# Substitutions in a nanobody directed at UPF0342 protein KKC1_21480

The target is UPF0342 protein KKC1_21480, from Clostridia.

Target sequence: MLPYDKAYELAKALAQSEEYKNYLQAKEKLERDDKNLKMLQEFKRRQLAIQMAELAGQEVDEEQIEQVERLYEIISLNPVINEFLTAEYRFSRMMADIQNIINEAISAWFELEDKNDYIN

Starting nanobody, numbered sequentially along the chain: EVQLVESGGGLVQTGGSLRLSCTASGSLFRFLPVGWYRQVPGTQYELVAGILLNGIIEYEDSVKGRFTISRDNAKNTLYLQMNSLKPEDTGMYYCAGLWPNSFSYSWGQGTQVTVSS

Structure prediction before any mutation:
């Protein structure tokens, strides 16, 4: 059986999954209120900035962390944003689990690296 | 990359308790969905317990009421208190952070839990 045929079957199953449908519904609700959308986007933007600074070996000062924490506290209390974060988590976990299934099936591909790299 | 180090596994009798710990590096660990996973070698990883970004806690059905996940942000540490352990709880336990935008985990190296009859 060709892997591409199975990949198309997987793509169809993902698009029809409850996790994806719930994500789309929660995303639509989030996008109805521009304030909620901008708040979540700012939170994610600041997370990304810290992630990139740490990958580049740069110091992340306490003010940058406090800004993310303040936004986190605000978005944590918003039921529309919470619904989106829950749906995003569940779909992204399903996708990450599928990636792990693939990686474990082809683990010999990664044998030139430390075994801990297979888990990351 | 977040580095994760698990500890606290071991051999325990049925009905016993263990407390797993996972210490993380980096500033963002407390702002990721995090959880404990387990695996018997050659099988799928199974989510045991997770803390979502919004603080919601999820448990796999077979561990509800027996296991408790918690996080200490000041210590950058995730815990799993495991009570009333059963032989079917035996496996390698991994701490993980989920990166939603890249559909990927940061994993620890795992800690073995073995529950004897």
């Amino acid at each position: 059986m060709l892997p591409y045929d199975k990949a198309y079957e997987l793509a169809k199953a993902l698009a029809q999954s409850e996790e994806y449908k719930n994500y789309l519904q929660a995303k639509e609700k989030l996008e109805r209120d521009d304030k909620n959308l901008k708040m979540l986007q700012e939170f994610k933007r600041r997370q990304l900035a810290i992630q990139m600074a740490e990958l580049a070996g740069q110091e992340v000062d306490e003010e940058q962390i406090e800004q993310v924490e303040r936004l986190y506290e605000i978005i944590s209390l918003n039921p529309v944003i919470n619904e989106f974060l829950t749906a995003e988590y569940r779909f992204s976990r399903m996708m990450a689990d599928i990636q792990n299934i693939i990686n474990e099936a082809i683990s010999a591909w990664f044998e030139l690296e430390d075994k801990n790299d297979y888990i990351n | 990359e977040v580095q994760l180090v698990e500890s606290g596994g071991g051999l325990v009798q049925t009905g016993g308790s263990l407390r797993l710990s996972c210490t993380a590096s980096g500033s963002l660990f407390r702002f990721l969905p995090v959880g404990w996973y387990r695996q018997v070698p050659g099988t799928q990883y199974e989510l045991v317990a997770g803390i979502l970004l919004n603080g919601i806690i999820e448990y796999e059905d077979s561990v509800k009421g027996r296991f408790t996940i918690s996080r200490d942000n000041a210590k950058n540490t995730l815990y799993l208190q495991m009570n009333s352990l059963k032989p079917e709880d035996t496996g390698m336990y991994y701490c993980a952070g989920l990166w939603p935008n890249s559909f990927s985990y940061s994993w620890g190296q795992g800690t073995q839990v073995t529950v004897s009859s």

All structures and outcomes here are computed predictions rather than measurements, and real binding may differ.

Mutant 1. L98W, in CDR3 of the starting nanobody, is predicted to be very harmful. Leu98 lies against target Tyr89, Ser92 and Arg93. Tryptophan keeps the first two, but neighboring binder residues lose contacts, including the hydrogen bond from Tyr105 to target Asp97. The large ring probably displaces the loop. The starting design remains the running best.

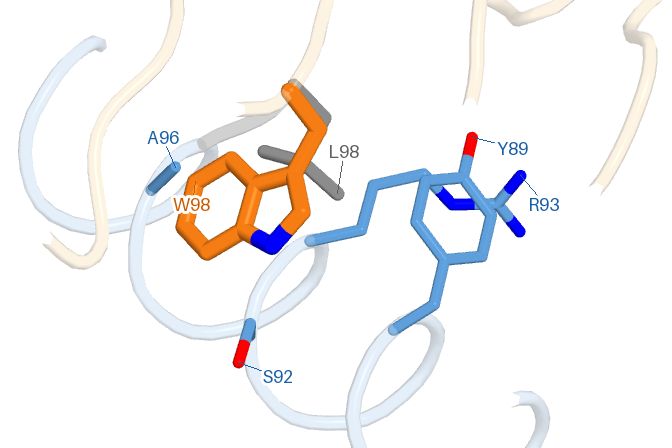
L98W beside target Tyr89, Ser92 and Arg93, with the old side chain gray, the new one orange and target residues blue. Each close-up shows one of several predicted models, with close polar atoms joined by dashes; the text counts only contacts that most of the models share.

Mutant 2. With L53I, N54D and E58I in CDR2, predicted binding is far weaker, and the set is discarded. Originally, Leu53 touches target Phe43, Tyr72 and Leu85, Asn54 hydrogen-bonds to target Asn82 and Thr86, and Glu58 forms salt bridges with target Arg90 and Arg93. The mutant cannot be placed reliably, so its contacts are unknown. Isoleucine cannot form those salt bridges, but any of the substitutions could be responsible.

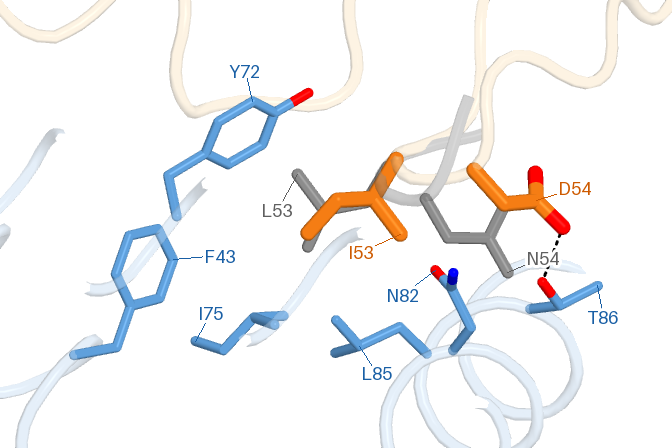
N54D and L53I with target Phe43, Tyr72, Asn82 and Thr86.

Mutant 3. S27R in CDR1, L53P in CDR2 and P100A in CDR3 are together computed to be favorable. Arg27 retains serine's backbone hydrogen bond to target Glu54 and adds a salt bridge to target Glu62, a plausible gain on this acidic patch. Pro53 touches less of the target than leucine, keeping only Tyr72, while Ala100 preserves the contact with target Glu88. Their contributions cannot be separated, and all three enter the running best.

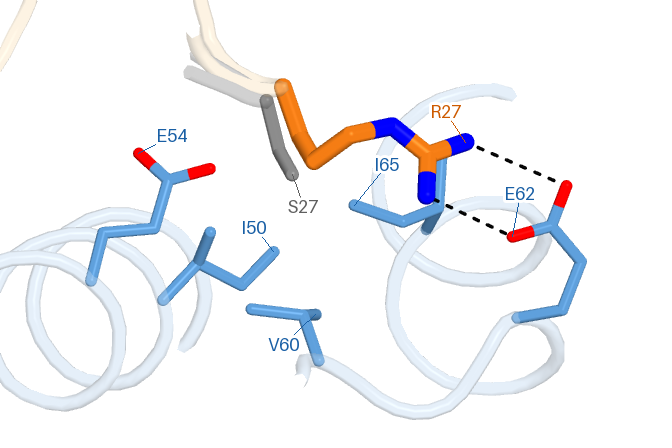
S27R near target Glu54, Glu62 and Ile65.

Mutant 4. N101G, in CDR3, leaves predicted affinity essentially unchanged. Asn101 only grazes target Leu48 and Gln51, and glycine makes no persistent contact, so the side chain seems to contribute little here. The substitution is not kept.

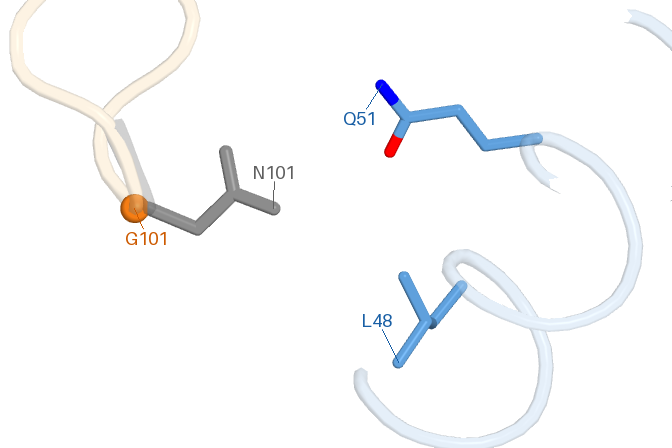
N101G with target Leu48 and Gln51.

Mutant 5. P33M, in CDR1, is favored by the calculation and joins the running best. Proline touches target Tyr89, whereas the longer, flexible methionine reaches Arg93 as well. Nearby contacts shift: the backbone of binder Phe31 now hydrogen-bonds to target Tyr89, binder Pro53 trades target Tyr72 for Tyr89, and binder Leu98 trades target Tyr89 for Ala96. Methionine probably improves the fit around the tyrosine ring and the arginine's hydrocarbon stem.

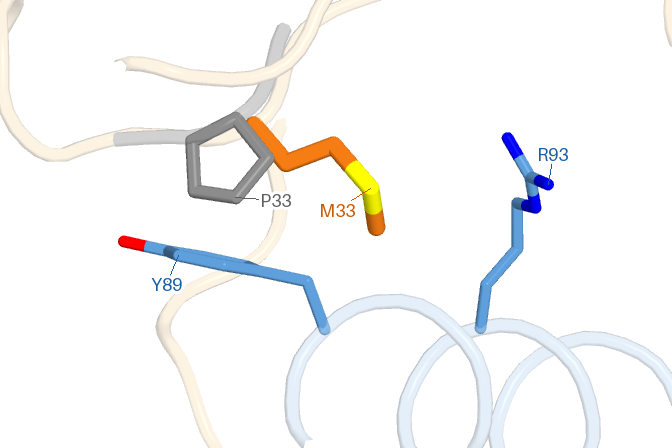
P33M beside target Tyr89 and Arg93.

Mutant 6. Predicted affinity is lower with R30Q in CDR1 and L98F and Y105F in CDR3, so the running best stands. Gln30 stays against target Glu69 and adds a hydrogen bond to it. Phe98, however, loses leucine's contact with target Ala96, and Phe105 lacks the hydroxyl that bonds to target Asp97. The missing bond or the aromatic bulk at position 98 could account for the decline.

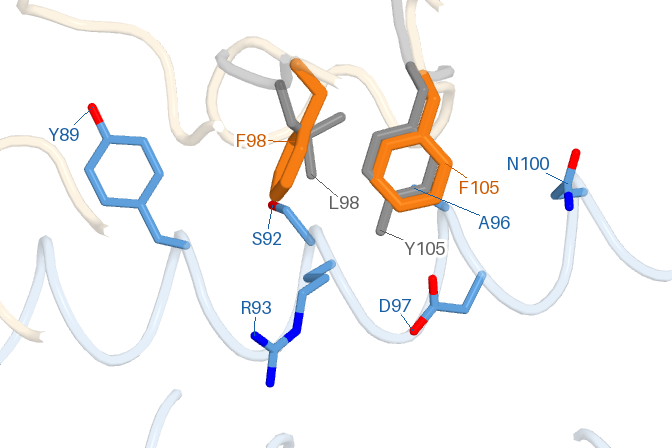
L98F and Y105F with target Ser92, Arg93, Ala96 and Asp97.

Mutant 7. V34L in CDR1, with W99Y and N101G in CDR3, is predicted to be helpful, and all three are carried forward. Neither residue at position 34 has a lasting target contact, and Tyr99 rests on target Gln51 as tryptophan does. Gly101 keeps the backbone hydrogen bond to target Ser92 that Asn101 makes by this stage, but not its contact with target Glu88. Elsewhere, binder Arg30 gains a salt bridge to target Glu73. These contacts do not clearly explain the improvement.

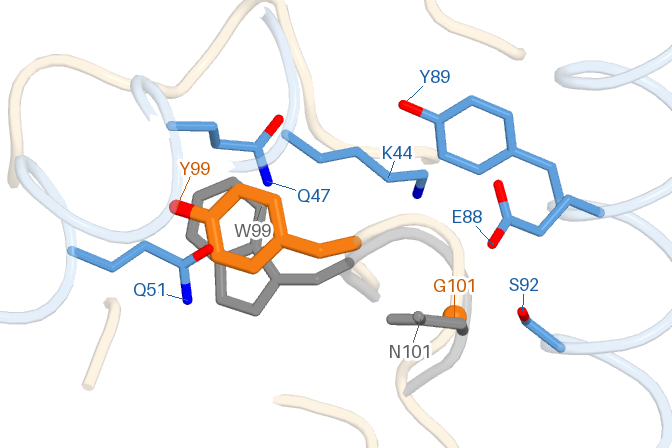
W99Y and N101G near target Gln51, Glu88 and Ser92.

Mutant 8. G26N in CDR1, with P53V and I56V in CDR2, is strongly disfavored by the calculation and is dropped. Binder positions 26 and 56 make only glancing contacts before and after, while Val53 keeps target Tyr89 and adds Tyr72. The contacts leave the loss unexplained, although proline's rigid backbone may help to shape CDR2.

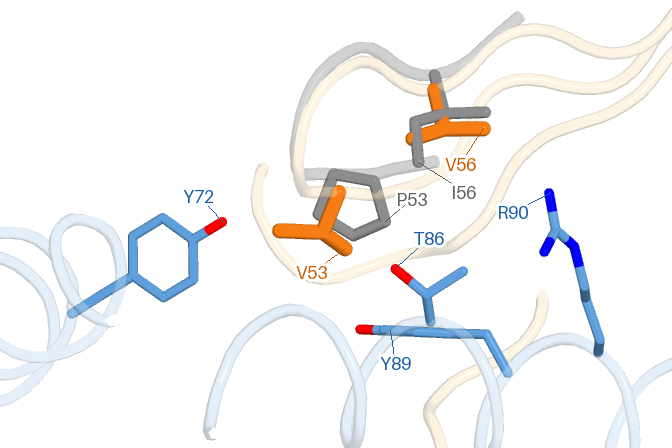
P53V and I56V with target Tyr72, Thr86, Tyr89 and Arg90.

Mutant 9. R27S and M33E in CDR1, with P53L in CDR2, make predicted binding much weaker, and none is kept. Ser27 gives up the salt bridge to target Glu62, Glu33 loses methionine's contact with target Arg93, and Leu53 shifts from target Tyr89 to Tyr72. The backbone bond from binder Phe31 to target Tyr89 also disappears. Losing a charge pair while putting a carboxylate in a packed site is a plausible combined cost.

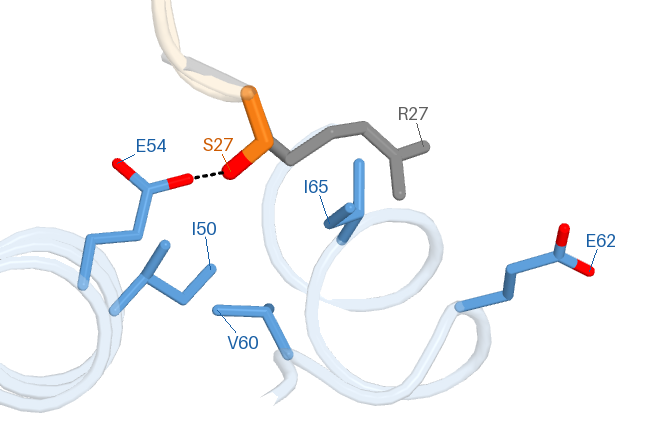
R27S near target Glu54, Glu62 and Ile65.

Mutant 10. F31V and M33I in CDR1, with F103W in CDR3, are computed to be unfavorable and are set aside. Phe31 spans target Phe43, Gln47, Val68, Glu69 and Tyr72, of which the small valine reaches only Phe43 and Tyr72. Ile33 loses target Arg93, and Trp103 keeps target Met95 but loses Ser92. Packing thins at each site, so the cost may be shared.

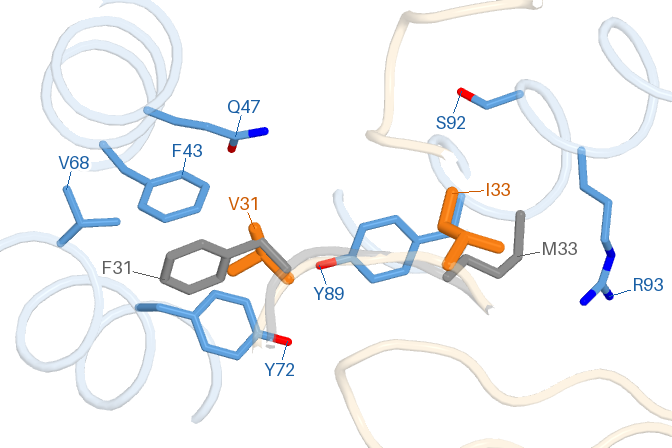
F31V and M33I with target Phe43, Tyr72, Tyr89 and Arg93.

Mutant 11. R27D in CDR1, with Y99E and G101D in CDR3, is predicted to be harmful. Asp27 forfeits the salt bridge to target Glu62 and brings a negative charge close to target Glu54. Glu99 hydrogen-bonds to target Gln51 in place of ring packing, while Asp101 pairs with target Lys44 but also approaches target Glu88. Repulsion between carboxylates probably outweighs the new bonds. The running best is unchanged.

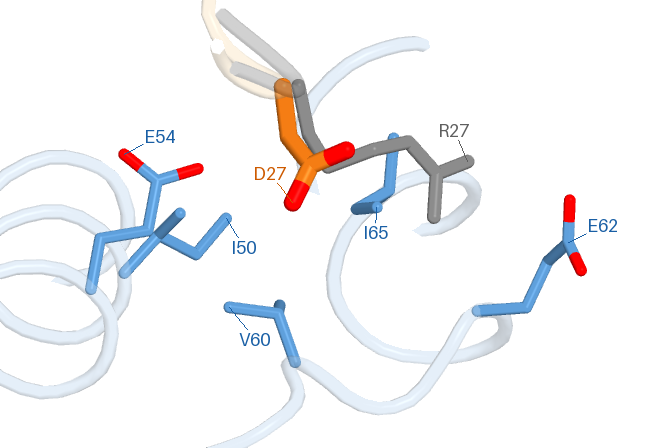
R27D beside target Glu54, Glu62 and Ile65.

Mutant 12. G26N, N54W and Y99F, one in each CDR, lower predicted affinity and are not retained. Asn26 gains a hydrogen bond to target Glu54, and Phe99 stays on target Gln51. Trp54 spreads over target Tyr72, Asn82, Leu85, Thr86 and Tyr89, still hydrogen-bonding to Thr86 but no longer to Asn82. Meanwhile binder Leu28 loses target Gln47, and binder Arg30 loses target Glu73. The broader contact at position 54 may come at the expense of fit elsewhere.

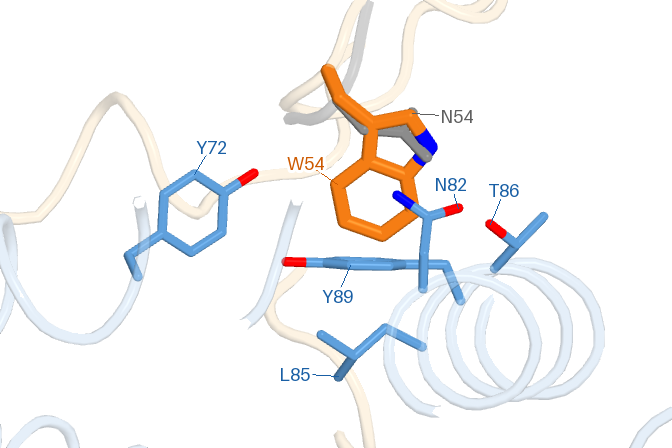
N54W among target Tyr72, Asn82, Leu85, Thr86 and Tyr89.

Mutant 13. R30K, in CDR1, is predicted to be harmless, but offers no clear gain and is not adopted. Lysine lies against target Glu69 as arginine does, without the salt bridge to target Glu73. That bridge therefore seems dispensable.

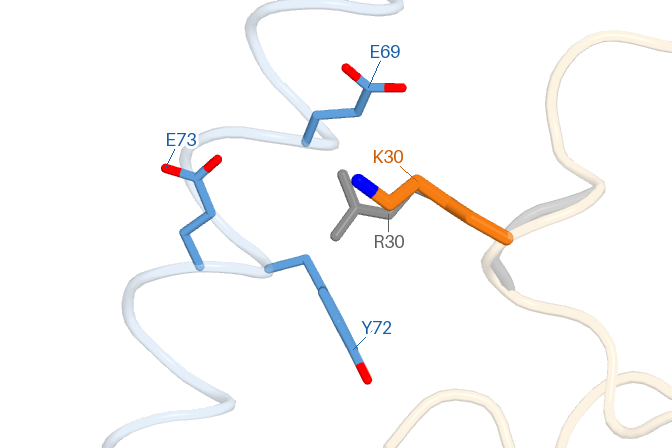
R30K with target Glu69, Tyr72 and Glu73.

Mutant 14. With L28F and M33E in CDR1 and A100P in CDR3, predicted affinity is far lower, and the running best stands. Phe28 keeps target Gln47 and Ile50 but exchanges Gln51 for Val68, and the adjacent binder Arg27 loses its backbone bond to target Glu54. Pro100 loses target Glu88. Glu33 forms a salt bridge with target Arg93, which does not rescue the combination. The larger ring may shift CDR1, and stripping water from glutamate may cost more than the bridge repays.

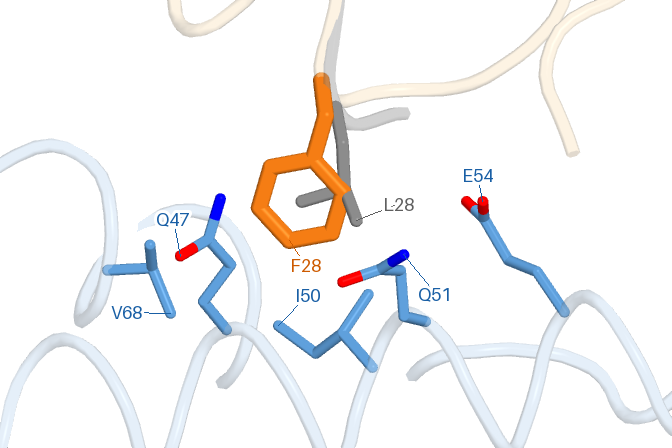
L28F near target Gln47, Ile50, Gln51 and Val68.

Mutant 15. R30V in CDR1, with G101K and Y105E in CDR3, is computed to be highly unfavorable and is discarded. Val30 loses the bridge to target Glu73, while Lys101 adds contacts with target Tyr23 and Glu88. Glu105 bonds to target Arg93 and Asn100, but gives up tyrosine's packing and sets a like charge beside target Asp97. Target Arg93 also parts from binder Glu58 and Leu47. Repulsion and competition for that arginine are plausible causes.

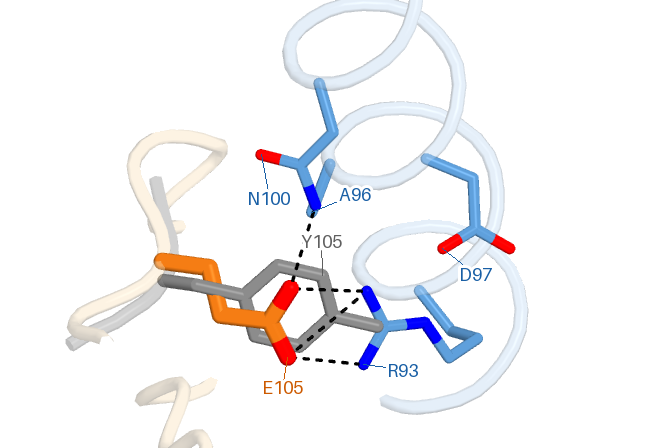
Y105E with target Arg93, Ala96, Asp97 and Asn100.

Mutant 16. L98I, in CDR3, is computed to be neutral, so leucine stays. Isoleucine keeps target Ser92 but loses Arg93 and Ala96. New contacts may compensate, including a backbone bond from binder Ser102 to target Ser92 and packing of binder Phe103 against target Phe91. The contrast with tryptophan suggests that size matters more here than any one contact.

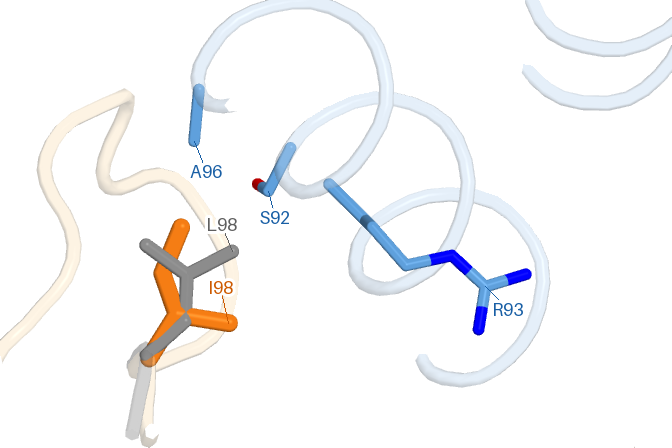
L98I beside target Ser92, Arg93 and Ala96.

Mutant 17. R30L, in CDR1, leaves predicted binding about as strong and is not carried forward. Leucine abandons target Glu69 and Glu73 to lie against target Tyr72, and binder Leu28 loses target Gln47. Hydrophobic contact can apparently stand in for the charge pair at position 30.

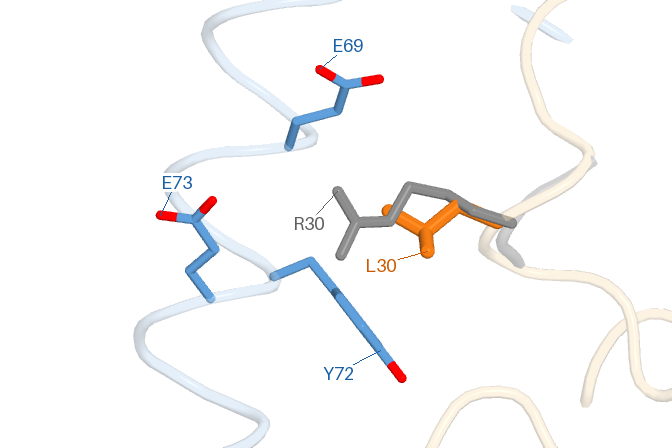
R30L with target Glu69, Tyr72 and Glu73.

The best design overall is mutant 7, which carries S27R, P33M, V34L, L53P, W99Y, P100A and N101G. Its interface is modelled with confidence, and its predicted binding is far stronger than that of the starting nanobody.

Final sequence: EVQLVESGGGLVQTGGSLRLSCTASGRLFRFLMLGWYRQVPGTQYELVAGILPNGIIEYEDSVKGRFTISRDNAKNTLYLQMNSLKPEDTGMYYCAGLYAGSFSYSWGQGTQVTVSS

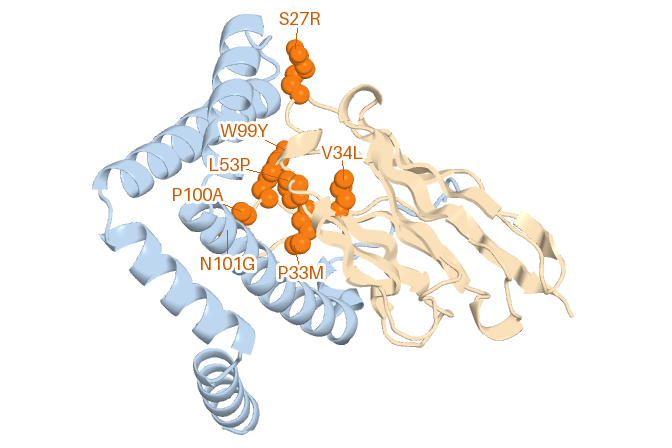
The final complex, with the target pale blue, the binder pale orange and side chains that differ from the start as orange spheres.

The predictions favor a binder that packs closely along the target helix bearing Tyr89, Ser92 and Arg93. Methionine at binder position 33 is the only gain shown by a single substitution, and position 98 suits leucine or isoleucine. Along the same helix, the favored design bonds binder Asn54 to target Asn82 and Thr86, binder Glu58 to target Arg90 and Arg93, and binder Tyr105 to target Asp97.

Elsewhere in the binder, the predictions favor arginine at 27 facing target Glu54 and Glu62, leucine at 28, a broadly packed phenylalanine at 31 and proline at 53. These preferences, like those at 54, 58 and 105, rest on combined substitutions and are less certain. Position 30 is permissive, accepting arginine, lysine or leucine. The calculation disfavors tryptophan at 98 and, more tentatively, added aromatic bulk at 28 or 54 and acidic side chains at 27, 33 or 105.